User: The target is the DNA/RNA-binding protein Alba from unclassified Methanomassiliicoccales.

Target sequence: MFEGNVMFVGKKPIMSYVLTAVPKLEELGGLTVRARGMSISKAVDIALILQDRYVKECHIDAIDIRTEVLDGENGEKVKVSSIEIRLSSPVTTAK

Starting nanobody, numbered sequentially like the target: EVQLVESGGGVVQPGGSLRLSCVASRIIKYIELGAWYRQTPGNQRDWLATITRAGDTGYADSVKGRFTVSRDNAKNTVYLQMNSLRPEDTALYYCRDYMTGYWGQGTLVTVSS

Reply: All structures and binding effects discussed here are computed, not measured.

User: The first trial is R96P, in the binder's CDR3, where R96 forms a salt bridge with target E26. Rate it as a change to binding.

Reply: Very harmful, most likely. No reliable binding pose emerges. Proline cannot pair with E26 and also constrains the backbone, and either could explain the drop. The starting design remains the incumbent.

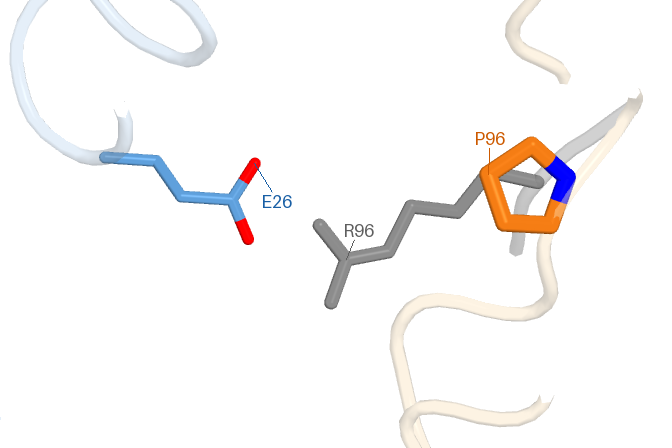
R96P near target E26, laid onto the earlier pose, with the old side chain gray, the new one orange and target residues blue. In every panel, a dashed line is a polar contact in that particular model; the discussion ignores those that don't recur across predictions.

User: Binder M99, also in CDR3, only grazes target R53 and Y54. Say whether M99D raises binding.

Reply: It doesn't; predicted binding falls, and the binder's placement becomes uncertain. A short, charged side chain may be costly to strip of water beside Y54's ring. M99 stays.

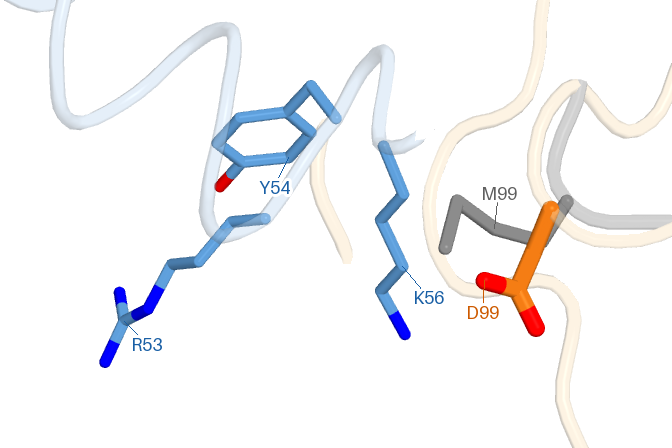
M99D with target R53, Y54 and K56.

User: In the binder, CDR2's D56 rests on target M15 and CDR3's Y98 on target V22. Is D56N+Y98R a help, a hindrance or neither?

Reply: A large predicted hindrance, with no dependable pose. Arginine brings charge to the nonpolar V22, which may be the trouble, but the two mutations cannot be separated. Neither is kept.

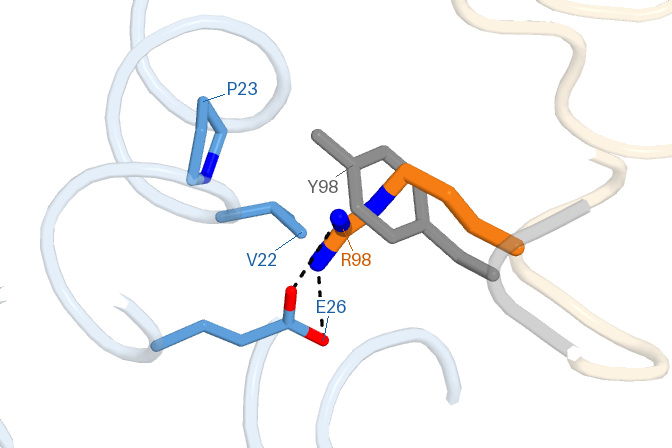
Y98R with target V22, P23 and E26.

User: Binder G58, in CDR2, hardly reaches target L19. Does G58A damage the interface?

Reply: No, it likely benefits binding, and the variant becomes the incumbent. A58 now packs against L19. Its methyl group probably fills a small gap beside the leucine, and alanine may also steady a backbone that glycine leaves flexible.

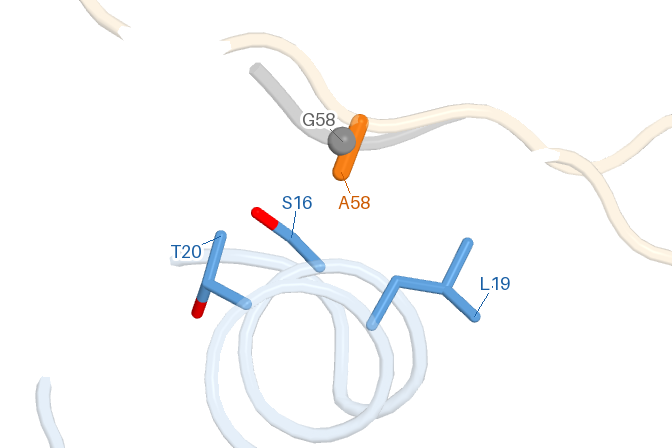
G58A with target S16, L19 and T20.

User: Binder R96 lies against target E26 and pairs with its charge, while binder M99 now rests on target Y54. Does R96H+M99I show enhanced affinity over the incumbent?

Reply: No, predicted affinity is diminished, so both are dropped. I99 still meets Y54, but H96 offers E26 only a hydrogen bond. Losing the charge pair is a plausible cause, though isoleucine may contribute.

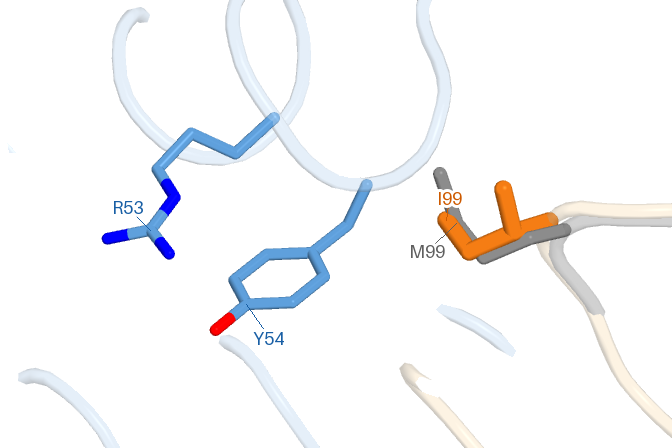
M99I with target R53 and Y54.

User: Binder Y98 spreads across target V22, P23 and E26. Rate Y98Q.

Reply: Neutral, most likely, and the incumbent stands. Q98 retains only the V22 contact. That the smaller footprint costs so little suggests the ring is not indispensable here.

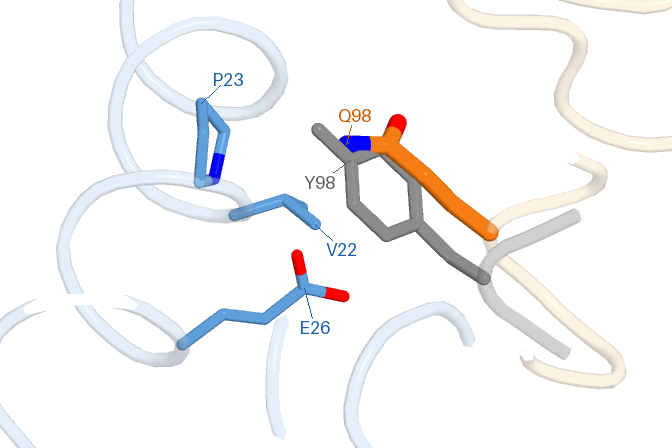
Y98Q with target V22, P23 and E26.

User: The binder has salt bridges from E32, in CDR1, to target R53 and from R96 to target E26. Say whether E32K+R96Q raises binding.

Reply: It doesn't; it sharply lowers predicted binding and leaves no trustworthy pose. Lysine would put a positive charge near R53, and glutamine has no charge to offer E26. Either or both may be responsible, and the pair is discarded.

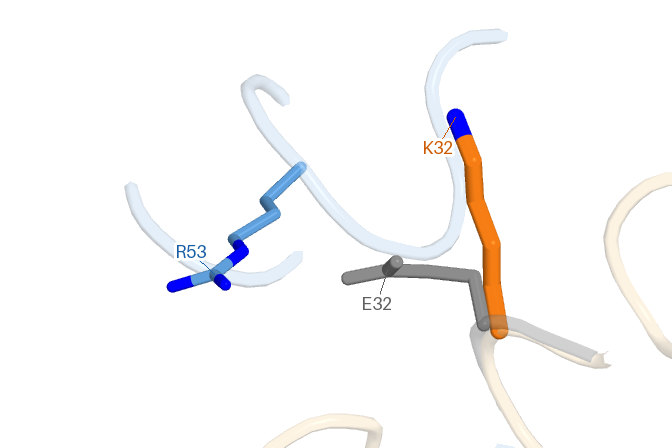
E32K near target R53, laid onto the earlier pose.

User: Binder D56 now just brushes target M15 and L19, and G101 in CDR3 has no lasting target contact. What is your verdict on D56E+G101K?

Reply: A predicted help, and both mutations enter the incumbent. E56 packs against M15 and K101 forms a salt bridge with target E57, although binder Y37 loses its hydrogen bond to target E26. Glutamate's extra methylene probably helps it reach the methionine, while lysine engages a further acidic residue. How the gain divides between them is unknown.

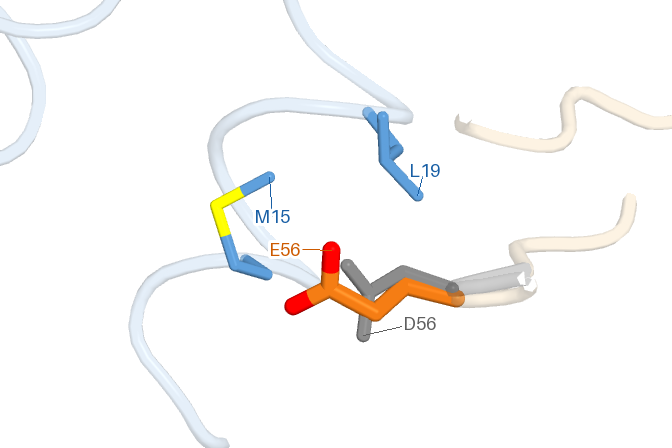
D56E with target M15 and L19.

User: Binder L33, in CDR1, sits against target V22 and Y54. Does L33G damage the interface?

Reply: Yes, binding likely suffers badly, so L33 stays. Glycine makes no stable contact. Binder Y98 also loses target P23 and E26, and binder M99 loses Y54. The leucine seems both to cover a hydrophobic patch and to support the neighbouring CDR3.

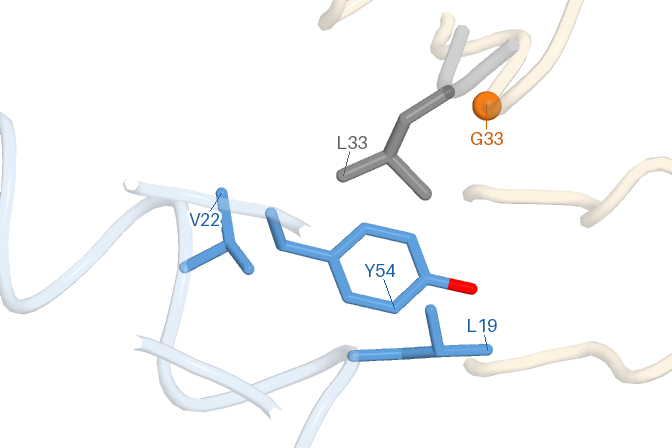
L33G with target L19, V22 and Y54.

User: Binder E56 leans on target M15, and binder A58 on target L19. Does E56V+A58S improve affinity over the incumbent?

Reply: No, the predicted affinity is lower, and neither is kept. Both new residues touch L19, but position 56 no longer packs against M15. Valine may be too short, or serine's hydroxyl may suit the leucine less than a plain methyl does.

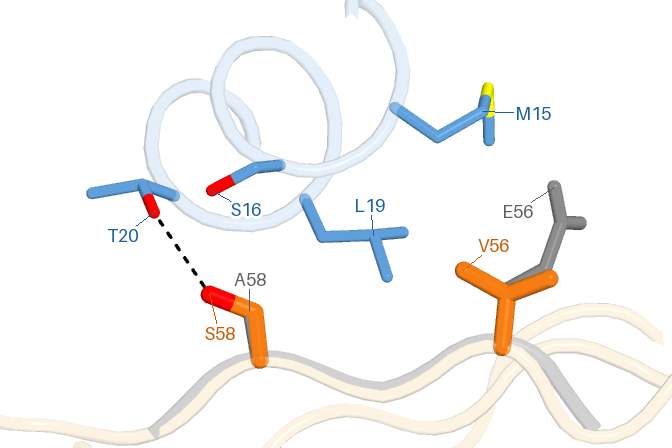
A58S and E56V with target M15, S16, L19 and T20.

User: Binder Y98 still covers target V22, P23 and E26. How does Y98I rate?

Reply: Strongly harmful, most likely, so tyrosine stays. I98 touches only V22, but so did glutamine, which was tolerated in an earlier incumbent. The contacts therefore don't explain the difference. Isoleucine's branching close to the backbone may fit this loop poorly.

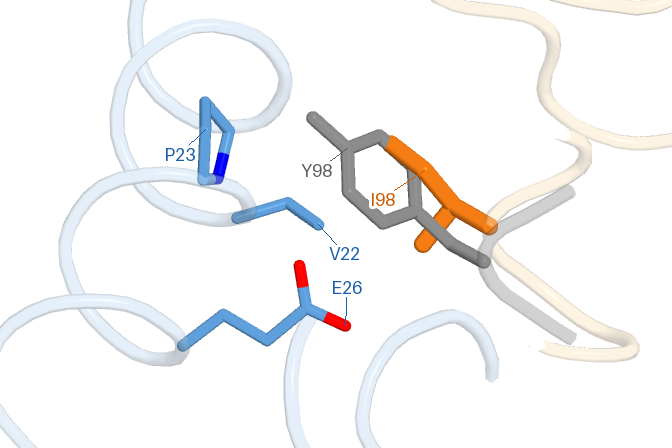
Y98I with target V22, P23 and E26.

User: Return to binder L33, against target V22 and Y54. Does L33P raise binding?

Reply: It doesn't; predicted binding drops steeply, and the mutation is rejected. P33 holds Y54 but misses V22. Binder T50 comes off target L19, and binder Y98 off target P23 and E26. As with glycine, the disruption spreads, suggesting that leucine's reach helps seat the surrounding residues. Proline may also distort the backbone.

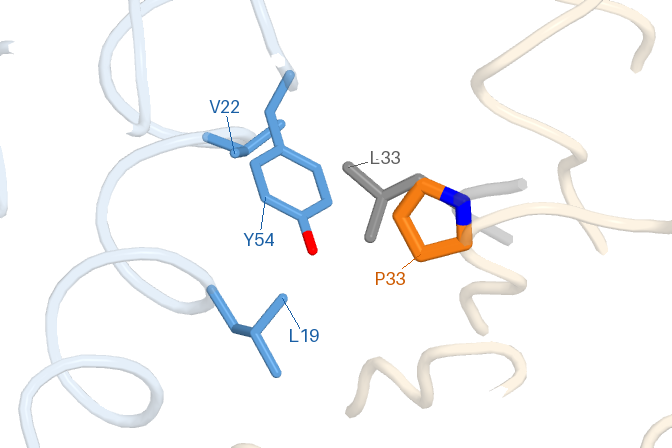
L33P with target L19, V22 and Y54.

User: Binder T52, in CDR2, packs against target L19. Is T52N a help, a hindrance or neither?

Reply: A help, by the prediction, and it joins the incumbent. N52 makes only glancing contact with target M15, L19 and Y54, so the contacts don't account for the gain. Asparagine might favor a useful loop shape, but that is conjecture.

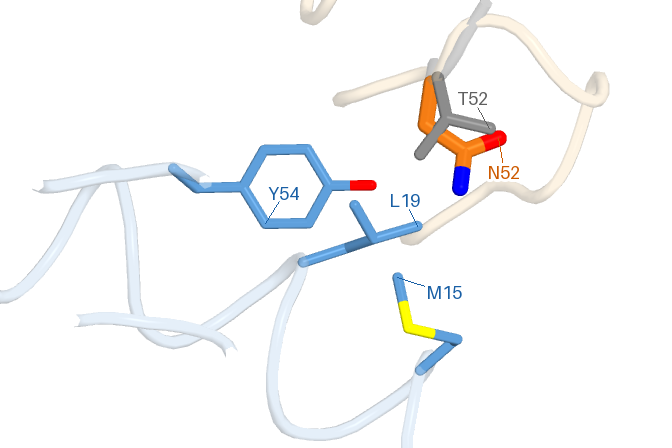
T52N with target M15, L19 and Y54.

User: Binder L33 meets target V22 and Y54, and binder Y98 meets target V22, P23 and E26. Does L33F+Y98F hurt the interface?

Reply: Yes, binding likely suffers, and the incumbent is unchanged. F98 preserves tyrosine's contacts, while F33 preserves leucine's and adds target L19. Binder N52 also settles onto L19, but binder M99 loses Y54. The larger residue at 33 may displace M99, or the tyrosine hydroxyl may matter. Either way, extra contacts need not mean a better fit.

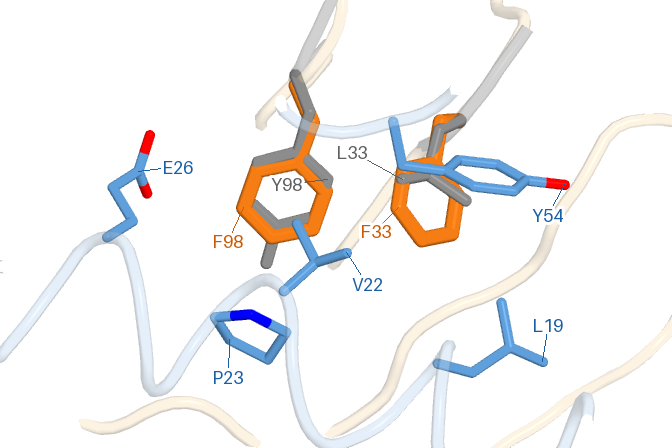
Y98F and L33F with target L19, V22, P23, E26 and Y54.

User: Binder R96 and K101 form salt bridges with target E26 and E57, respectively. Is affinity enhanced with R96K+K101Y?

Reply: No, it is predicted to be greatly diminished, and both are dropped. K96 still pairs with E26, while Y101 hydrogen-bonds to E57 and rests on target T92. The lost charge pair at 101 may be the cost, or lysine may replace arginine's broad, flat charged group poorly.

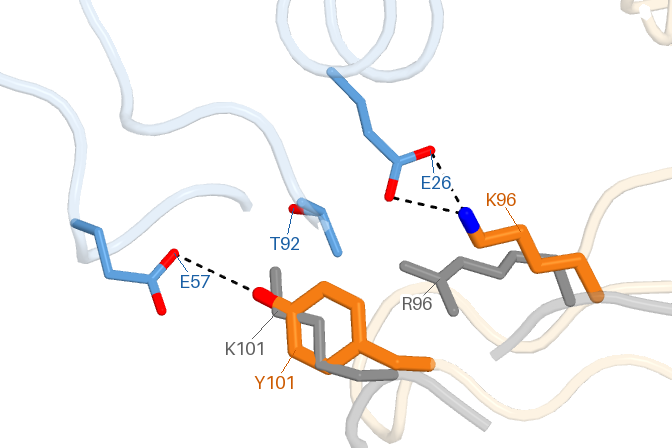
K101Y and R96K with target E26, E57 and T92.

User: In the binder's CDR2, T57 skims target L19 and A58 packs against it. Rate T57I+A58L.

Reply: Very harmful, most likely, so neither is retained. I57 still only skims L19. L58 reaches both L19 and target T20, but binder W47 loses T20 and binder T50 loses L19. Leucine seems to crowd out its neighbours, though isoleucine's part is not isolated.

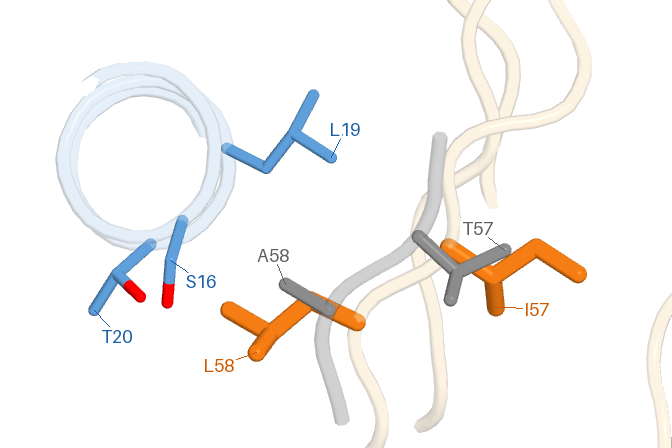
A58L and T57I with target S16, L19 and T20.

User: Binder N52 lightly touches target M15, L19 and Y54, with binder A58 against L19. Say whether N52V+A58N raises binding.

Reply: It doesn't; predicted binding is far weaker, with no convincing pose, and the incumbent stands. Valine undoes the favorable asparagine at 52 and restores a branched shape like threonine's. Asparagine at 58 puts a larger, polar group beside L19. Both could contribute.

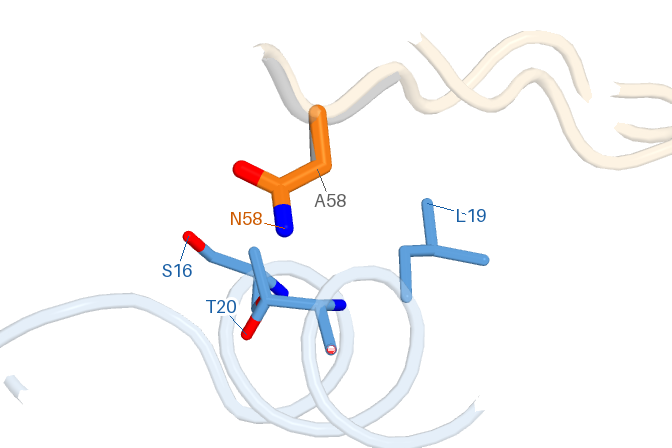
A58N near target S16, L19 and T20, laid onto the earlier pose.

User: Binder E32 now only grazes target Y54, and binder A58 remains on target L19. What is the verdict on E32F+A58T?

Reply: A major predicted hindrance, and neither is adopted. F32 packs against Y54, while T58 touches L19 and target T20 and hydrogen-bonds to the latter. These added contacts don't explain the loss. Every replacement of A58 fares worse, hinting at limited room, but each comes with a second mutation.

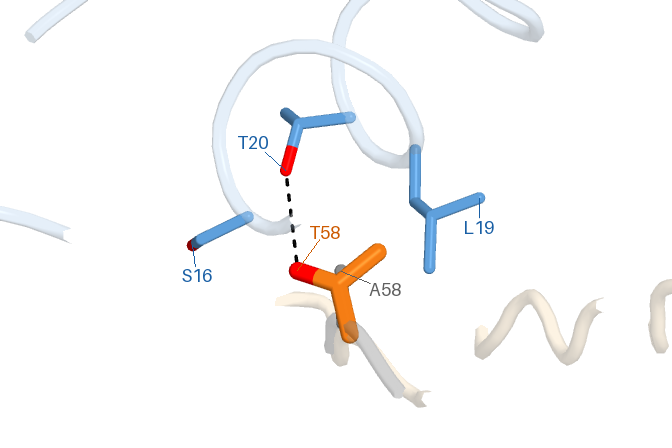
A58T with target S16, L19 and T20.

User: Which design is best overall?

Reply: The incumbent carrying T52N+D56E+G58A+G101K. It has a confidently modelled interface and is predicted to bind far better than the start.

Final sequence: EVQLVESGGGVVQPGGSLRLSCVASRIIKYIELGAWYRQTPGNQRDWLATINRAGETAYADSVKGRFTVSRDNAKNTVYLQMNSLRPEDTALYYCRDYMTKYWGQGTLVTVSS

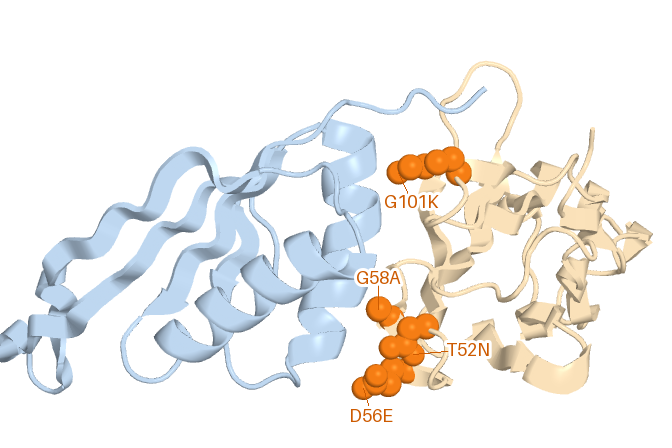
The final complex, with the target pale blue, the binder pale orange and side chains that differ from the start as orange spheres.

User: What does this target want from a binder?

Reply: The predictions favor close-fitting cover of the target's helical surface at M15, L19, T20, V22, P23 and Y54. On the binder, that means leucine at 33 against V22 and Y54, and a small alanine at 58 beside T50 on L19. Framework W47 covers T20 and P23, while E56 reaches M15 and M99 meets Y54. Tyrosine suits 98, though glutamine is tolerated, and asparagine is preferred at 52 for unclear reasons.

They also favor positive partners for the target's acids: binder R96 for E26 and K101 for E57. Binder R45 hydrogen-bonds to the backbone of target K95, and binder K64 sits near the like-charged target K12, but no trial tests either.

The clearest things to avoid are glycine or proline at 33, proline at 96, isoleucine at 98 and aspartate at 99. On the weaker evidence of paired mutations, the predictions also discourage other replacements for R96, removing the charge at 101 and anything larger than alanine at 58.